Fitting a minibinder to a sigma-70 factor

How can a small protein cover a greasy patch while also satisfying the charges around it? The target, a sigma-70 factor of DNA-directed RNA polymerase from Actinomycetes, poses this problem with a helical surface where phenylalanines and other nonpolar residues lie among acids and arginines. The binder is a 63-residue protein that meets it with two helices. All structures and changes in binding described here come from computation, not experiment.

Target sequence: MSEQDAACIERSRRDPEAFAEVFRRYAPDLTRYVTRRLGRDAADDVVAETFLAAFRQRDRYDPARPSARPWLYGIATNQMGRHVRAEVRQLRVLERTGTDQVTAPFTDRSDDRVSAQASGRSLAGALAALPKGHRDALLLIAWADLNYEETAQALGVRLGTVRSRVSHAAPRTRQEQSDNGGGHP

Starting binder: MSREELLQEYIYSLIRAGYREESALARAKARGELSPEEVRRIRERYDREEEEIRRRYRRRRRA

Co-folded model of the target and the binder:
Amino acid sequence: MSEQDAACIERSRRDPEAFAEVFRRYAPDLTRYVTRRLGRDAADDVVAETFLAAFRQRDRYDPARPSARPWLYGIATNQMGRHVRAEVRQLRVLERTGTDQVTAPFTDRSDDRVSAQASGRSLAGALAALPKGHRDALLLIAWADLNYEETAQALGVRLGTVRSRVSHAAPRTRQEQSDNGGGHP
Amino acid sequence: MSREELLQEYIYSLIRAGYREESALARAKARGELSPEEVRRIRERYDREEEEIRRRYRRRRRA
């Protein structure tokens, strides 16, 4: 019998200790995500600002939503916007260390994976060059595991806007277009 | 104390201060004493409290 997020948030209107369940549920993953985007130095402040802002806005939570997760990640996204220098600095750190590489099995395109891996610094640079809204949409999906609808909710935009932003932000090659299914993620 | 435990204590201290600010504003309104000057005074008091909480956390995190 787990208590839904909406019930915890509703109780927190009269008993601030009730908000602790929302914090315990989401803080670990949120901290990991914000640390990855901003680096350790800025992350704790952003996480704290996020939960304080969420608490102050708790009467605006939509009780029909089954999960507070997209709502919290949306607030975090707004708070991270106040830390643009920290985000740029963190992307430079990832570029220098090559630690933002993604390892995945390649069945048909091993040369593309090796090239992307060898260019790990250029991936961090590409992320830094995106408009913020495009970077937010991409990383909520890639690093926070939100789906497209959850991302639209978090960013306060239409689903089509999320699809457009992800499509323009995702890496593409200038190779011959070979649409092997069109719907591959 | 772990980073998670320090962060939890920090966040909850901020939340409690925010709730006390809300309560102070609500009490002043109920007494008919909520003026722009009183709102500013209440907010300034709790802003100072929040800054002290943040400074304490940053010192403890560095230790």
């Amino acid at each position: 019998m787990s208590e839904q997020d909406a019930a915890c948030i509703e109780r927190s209107r009269r008993d601030p200790e009730a908000f602790a369940e929302v914090f315990r549920r989401y803080a670990p993953d949120l901290t990991r995500y914000v640390t990855r985007r901003l680096g350790r130095d800025a992350a704790d402040d952003v996480v704290a600002e996020t939960f304080l802002a969420a608490f102050r806005q708790r009467d605006r939570y939509d009780p029909a939503r089954p999960s507070a997760r997209p709502w919290l990640y949306g607030i975090a996204t707004n708070q991270m916007g106040r830390h643009v220098r920290a985000e740029v600095r963190q992307l430079r750190v990832l570029e220098r260390t090559g630690t933002d590489q993604v390892t995945a099995p390649f069945t048909d395109r091993s040369d593309d994976r090796v090239s992307a891996q060898a260019s790990g610094r250029s991936l961090a640079g590409a992320l830094a060059a995106l408009p913020k809204g495009h970077r937010d949409a991409l990383l909520l999906i890639a690093w926070a595991d939100l789906n497209y609808e959850e991302t639209a909710q978090a960013l306060g935009v239409r689903l089509g806007t999320v699809r457009s932003r992800v499509s323009h932000a995702a890496p593409r090659t200038r190779q011959e277009q070979s649409d092997n299914g069109g719907g591959h993620p | 104390m772990s980073r998670e435990e320090l962060l939890q204590e920090y966040i909850y201290s901020l939340i409690r201060a925010g709730y006390r600010e809300e309560s102070a504003l609500a009490r002043a309104k109920a007494r008919g004493e909520l003026s722009p000057e009183e709102v500013r005074r209440i907010r300034e008091r709790y802003d100072r409290e929040e800054e002290e909480i943040r400074r304490r956390y940053r010192r403890r995190r560095r230790a």

Every mutation is in the binder. Each variant is made from, and compared with, the working design, meaning the best one so far.

What does Tyr57Asn do in the binder's second helix?

Result: Predicted affinity falls sharply. Tyr57 rests against the target's Asp44 and hydrogen-bonds to it, whereas the variant cannot be placed with confidence. Asparagine can also form hydrogen bonds, but probably lacks the reach and surface needed here. Tyr57 stays.

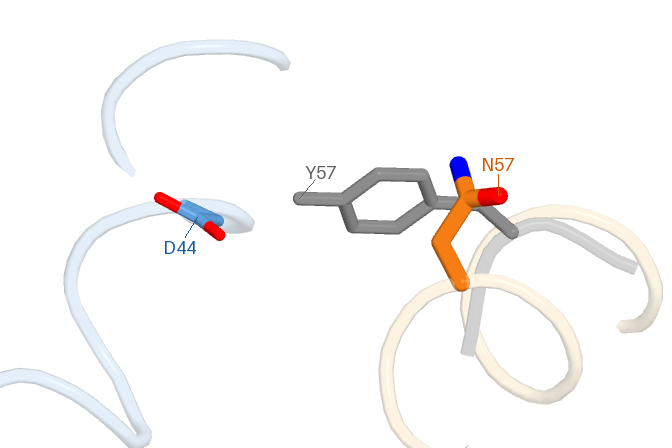
Tyr57Asn laid onto the earlier pose near target Asp44, with the old side chain gray, the new one orange and the target blue. These views use one predicted model apiece and draw its polar contacts as dashes; only those that persist from model to model count as bonds in the text.

How does the first helix respond to Arg3Pro with Leu7Asp?

Result: The variant is expected to be a much weaker binder, with no reliable pose, and is dropped. Arg3 hydrogen-bonds to target Thr35 and forms a salt bridge with Asp44, which Leu7 also touches. Proline cannot replace those polar bonds, and aspartate would put acid beside acid. Either could be responsible.

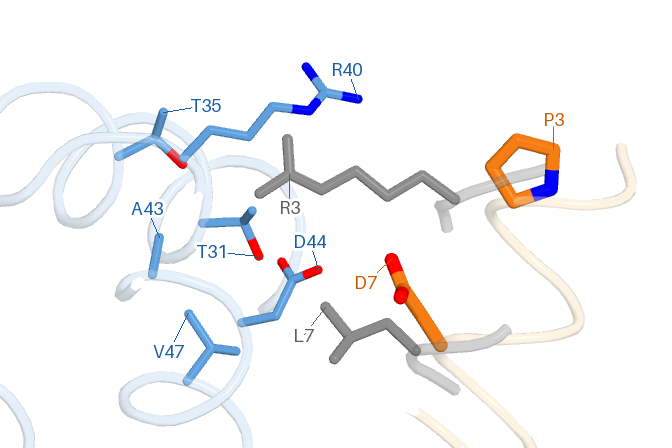
Arg3Pro and Leu7Asp laid onto the earlier pose, near target Thr35, Arg40 and Asp44.

What follows from Ile11Lys and Leu14Phe?

Result: The model finds binding far less likely and settles on no clear arrangement. Ile11 sits against target Phe23, Ala48 and Phe51, and Leu14 against Leu52. Burying a lysine charge there is plausibly costly, though the bulkier phenylalanine may also interfere. Neither is kept.

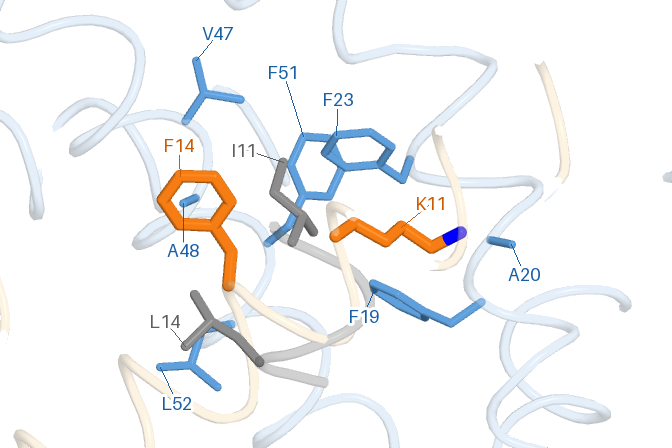
Ile11Lys and Leu14Phe near target Phe23, Ala48, Phe51 and Leu52.

What happens when Tyr12Phe and Tyr19Phe each remove a hydroxyl?

Result: The variant is predicted to bind far worse, and its placement is uncertain. Tyr12 hydrogen-bonds to target Glu17, while Tyr19 bonds to the backbone of Arg14 and lies against Pro16 and Phe55. Phenylalanine can make neither bond, suggesting that at least one hydroxyl matters. Both tyrosines remain.

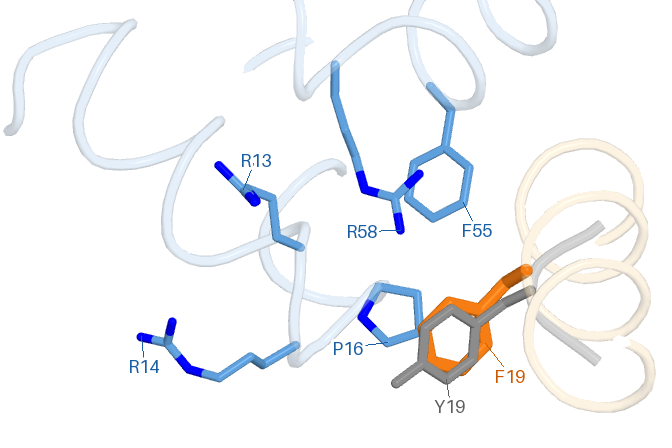
Tyr19Phe laid onto the earlier pose, near target Arg14, Pro16 and Phe55.

How does Ile11Leu, a swap between isomers, compare?

Result: It is expected to reduce affinity greatly, and no trustworthy pose emerges. Leucine is as greasy as isoleucine but branches farther from the backbone, so the space among target Phe23, Ala48 and Phe51 seems to select for shape. The mutation is discarded.

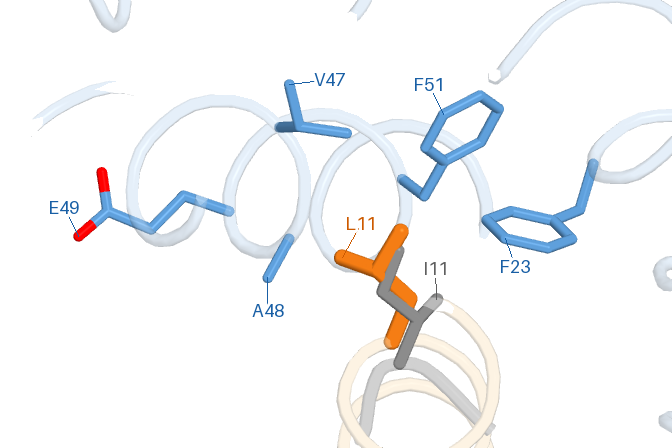
Ile11Leu laid onto the earlier pose, near target Phe23, Ala48 and Phe51.

What is the effect of Arg3Lys and Arg61Lys, which preserve charge?

Result: Predicted affinity drops steeply, leaving the binding arrangement in doubt. The binder's Arg3 and Arg61 both pair with target Asp44. Lysine lacks arginine's flat, multi-pronged hydrogen-bonding group, which may matter at either position. The working design is unchanged.

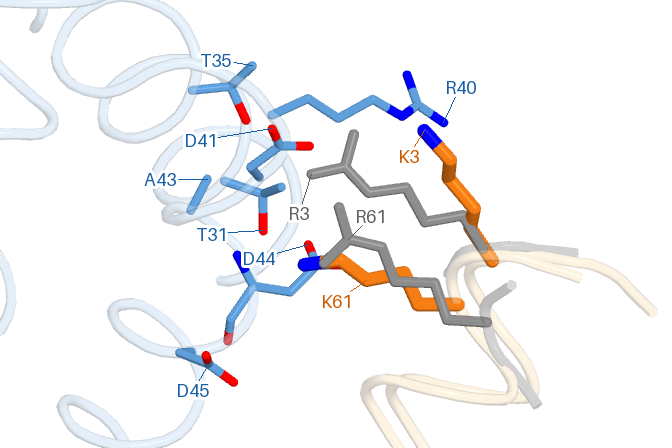
Arg3Lys and Arg61Lys laid onto the earlier pose, near target Thr35, Asp44 and Asp45.

How do Arg3Leu and Tyr57Phe fare together?

Result: A far weaker binder is expected, without a dependable pose. Both original side chains make polar bonds to target Asp44, and neither replacement can. Leaving that acid short of partners is a reasonable explanation, and the pair is set aside.

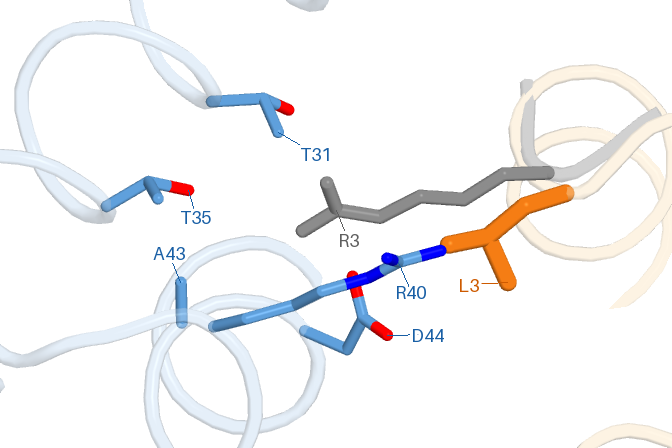
Arg3Leu near target Thr35, Arg40 and Asp44.

What comes of Glu4Ala with Tyr12Met?

Result: This variant is predicted to bind better and becomes the working design. Position 4 only grazes the target, at Pro28 before and Phe23 afterward. Met12 still lies against target Glu17 and Ala20 but gives up tyrosine's hydrogen bond. Flexible methionine may fit more comfortably, although the gain cannot be assigned to either mutation. With that bond dispensable here, the earlier double phenylalanine result may owe more to Tyr19.

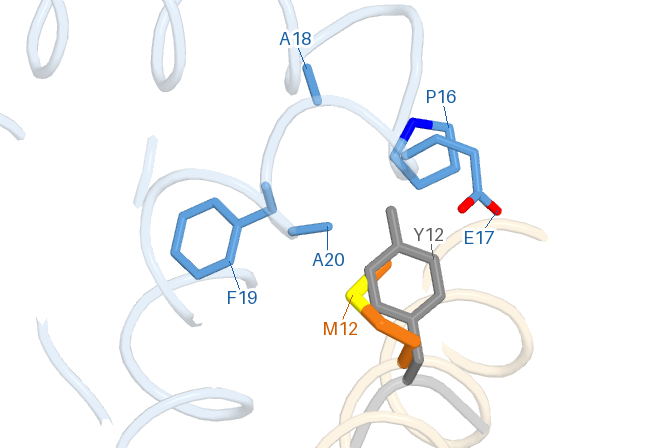
Tyr12Met near target Glu17 and Ala20.

What do Leu7Asp and Glu22Ile do in this background?

Result: Binding becomes much less likely, by the model, and the pose is unresolved. Leu7 now touches target Phe23, Asp44 and Val47, an unwelcoming setting for an acid. Isoleucine also cannot keep Glu22's salt bridge with target Arg58. Both changes could contribute, and neither is retained.

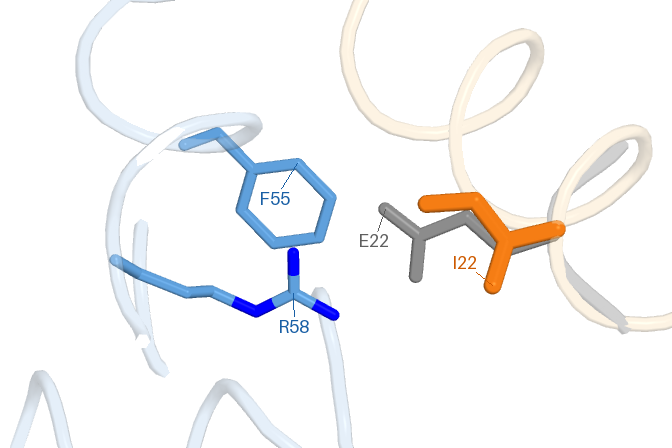
Glu22Ile laid onto the earlier pose, near target Phe55 and Arg58.

How does the design respond to Tyr10Phe and Arg54Met?

Result: Predicted affinity falls a long way, so the pair is rejected. Phe10 rests on target Ala48 just as Tyr10 does, and Met54 loses only arginine's glancing touch on target Leu52. These small differences do not explain so large an effect.

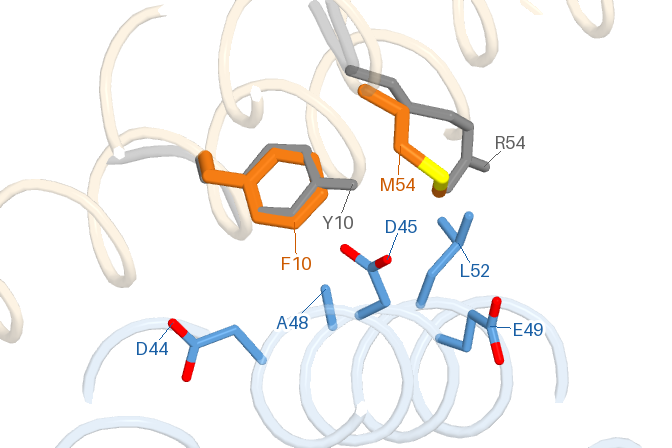
Tyr10Phe and Arg54Met near target Ala48 and Leu52.

What about Leu7Phe combined with Gln8Glu?

Result: The pair is expected to enhance affinity and is carried forward. Phe7 keeps leucine's neighbors, target Phe23, Asp44 and Val47, and may cover them more fully. Glu8 retains glutamine's contact with Phe23 and adds a salt bridge to target Arg24. Either could supply the gain. It comes despite losses elsewhere: the binder's Arg3 no longer pairs with Asp44, Ile11 leaves Phe51, and Tyr57 stops packing against Asp44.

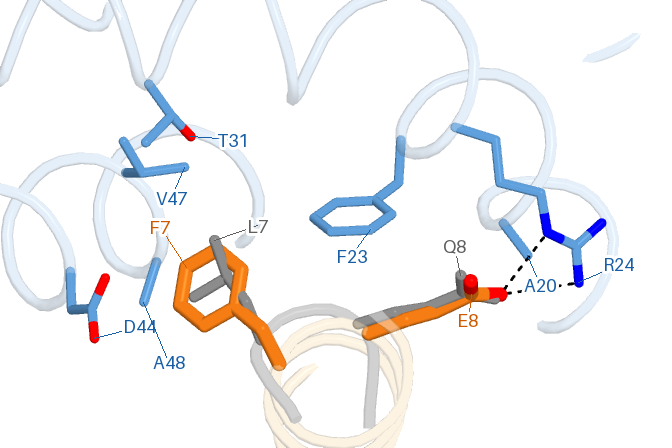
Leu7Phe and Gln8Glu near target Phe23, Arg24, Asp44 and Val47.

Where do Phe7Ser and Leu14Phe lead?

Result: The variant is predicted to bind much worse and has no convincing pose. Small, polar serine would uncover target Phe23 and Val47, while Phe14 might crowd target Leu52. Neither is tested alone, so the cause stays open. Phe7 and Leu14 remain.

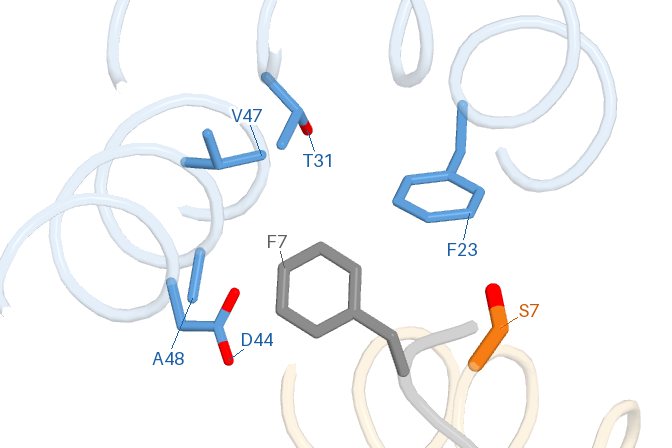
Phe7Ser laid onto the earlier pose, near target Phe23, Asp44 and Val47.

What does the charge reversal Glu33Arg do in the binder's loop?

Result: Predicted affinity is about the same. Neither side chain makes lasting contact with the target, which probably explains the indifference. Glu33 is kept.

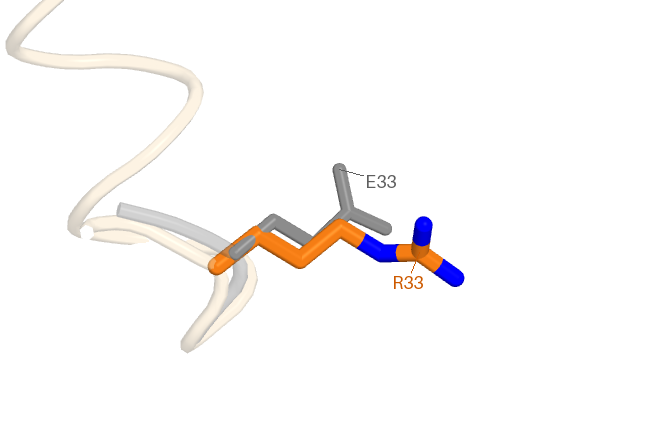
Glu33Arg, with no target residue close enough to draw.

How does Ile15Met perform alongside Tyr46Glu?

Result: The variant is expected to be a weaker binder and is not adopted. Met15 keeps isoleucine's contacts with target Phe19 and Phe55 and also reaches Phe51. Glu46 gains a salt bridge to target Arg56, where tyrosine has no steady contact. The added contacts do not account for the decline, a reminder that touching more need not mean fitting better.

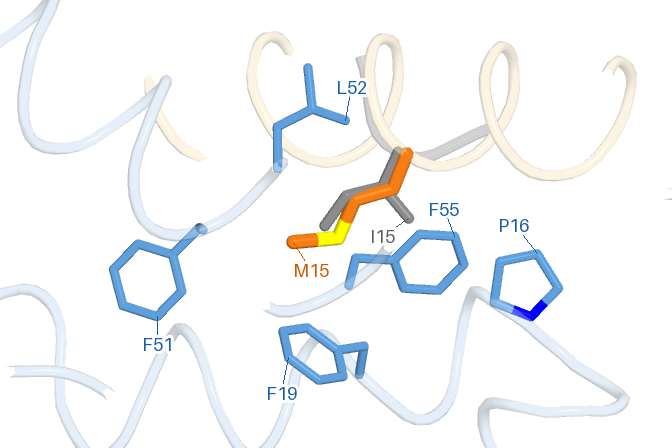
Ile15Met near target Phe19, Phe51 and Phe55.

What changes with Arg3Lys and Ser23Gln?

Result: The model finds binding about as likely as before, and the working design stands. Neither binder position holds onto the target, before or after mutation. Arg3 has already lost its salt bridge, so this tolerance does not establish that Arg61Lys alone caused the earlier lysine result.

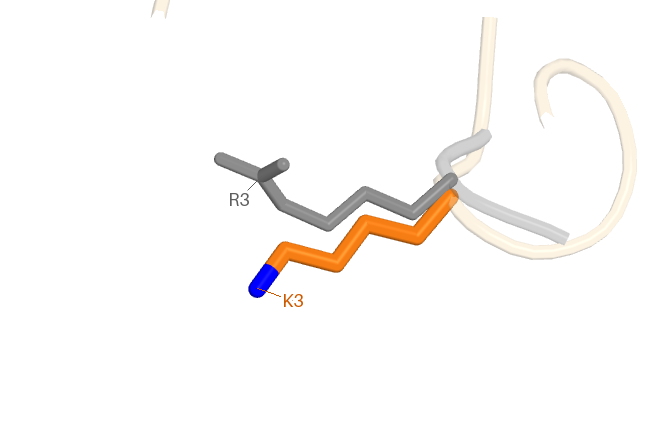
Arg3Lys, with no target residue close enough to draw.

What does Ile11Val do by removing one carbon?

Result: Predicted affinity rises, and the mutation is kept. Val11 touches target Phe23 and Ala48, as Ile11 does, so the contacts alone give no reason. Valine shares isoleucine's branching next to the backbone, which leucine and lysine lack. That shape may suit the site, with the smaller size perhaps easing the fit beside the binder's Phe7.

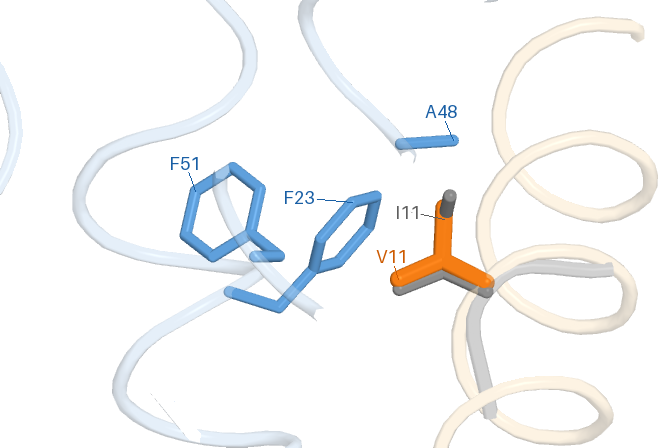
Ile11Val near target Phe23, Ala48 and Phe51.

This is the best design overall, carrying Glu4Ala, Leu7Phe, Gln8Glu, Ile11Val and Tyr12Met. It has a confidently modelled interface and is predicted to bind far better than the starting binder.

Final binder: MSRAELFEEYVMSLIRAGYREESALARAKARGELSPEEVRRIRERYDREEEEIRRRYRRRRRA

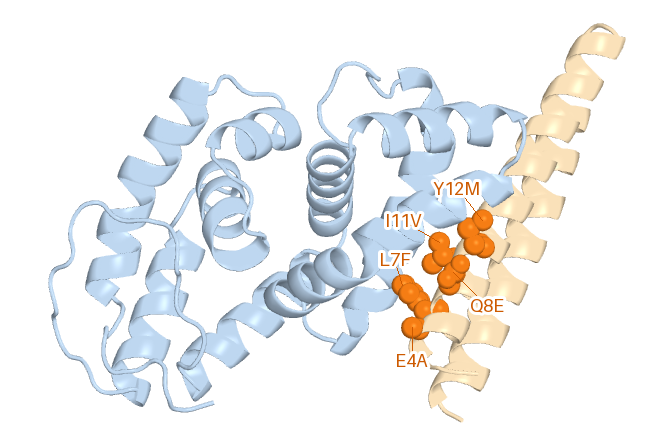
The final complex, with the target pale blue, the binder pale orange and side chains that differ from the start as orange spheres.

The predictions favor a nonpolar stripe along the binder's first helix: a large hydrophobic residue at 7 over target Phe23 and Val47, a compact beta-branched one at 11 against Phe23 and Ala48, methionine at 12 on Ala20, and isoleucine at 15 against Phe19, Leu52 and Phe55. Tyrosines at 10 and 19 are worth keeping, the latter for its bond to the backbone of target Arg14.

Around this stripe, the favored design matches the target's charges. Binder Glu8 meets Arg24, Arg16 meets Glu17, Glu22 meets Arg58, and Glu21 and Glu50 meet Arg56. Binder Tyr57 and Arg61 attend to target Asp44. Many of these roles rest on paired mutations or on the modelled structure alone, with the clearest evidence at binder positions 11 and 57.

The predictions argue against small polar or acidic residues at 7, leucine or lysine at 11, and shortening Tyr57 to asparagine. They also advise caution with phenylalanine at 14, and against assuming that a conservative swap is harmless.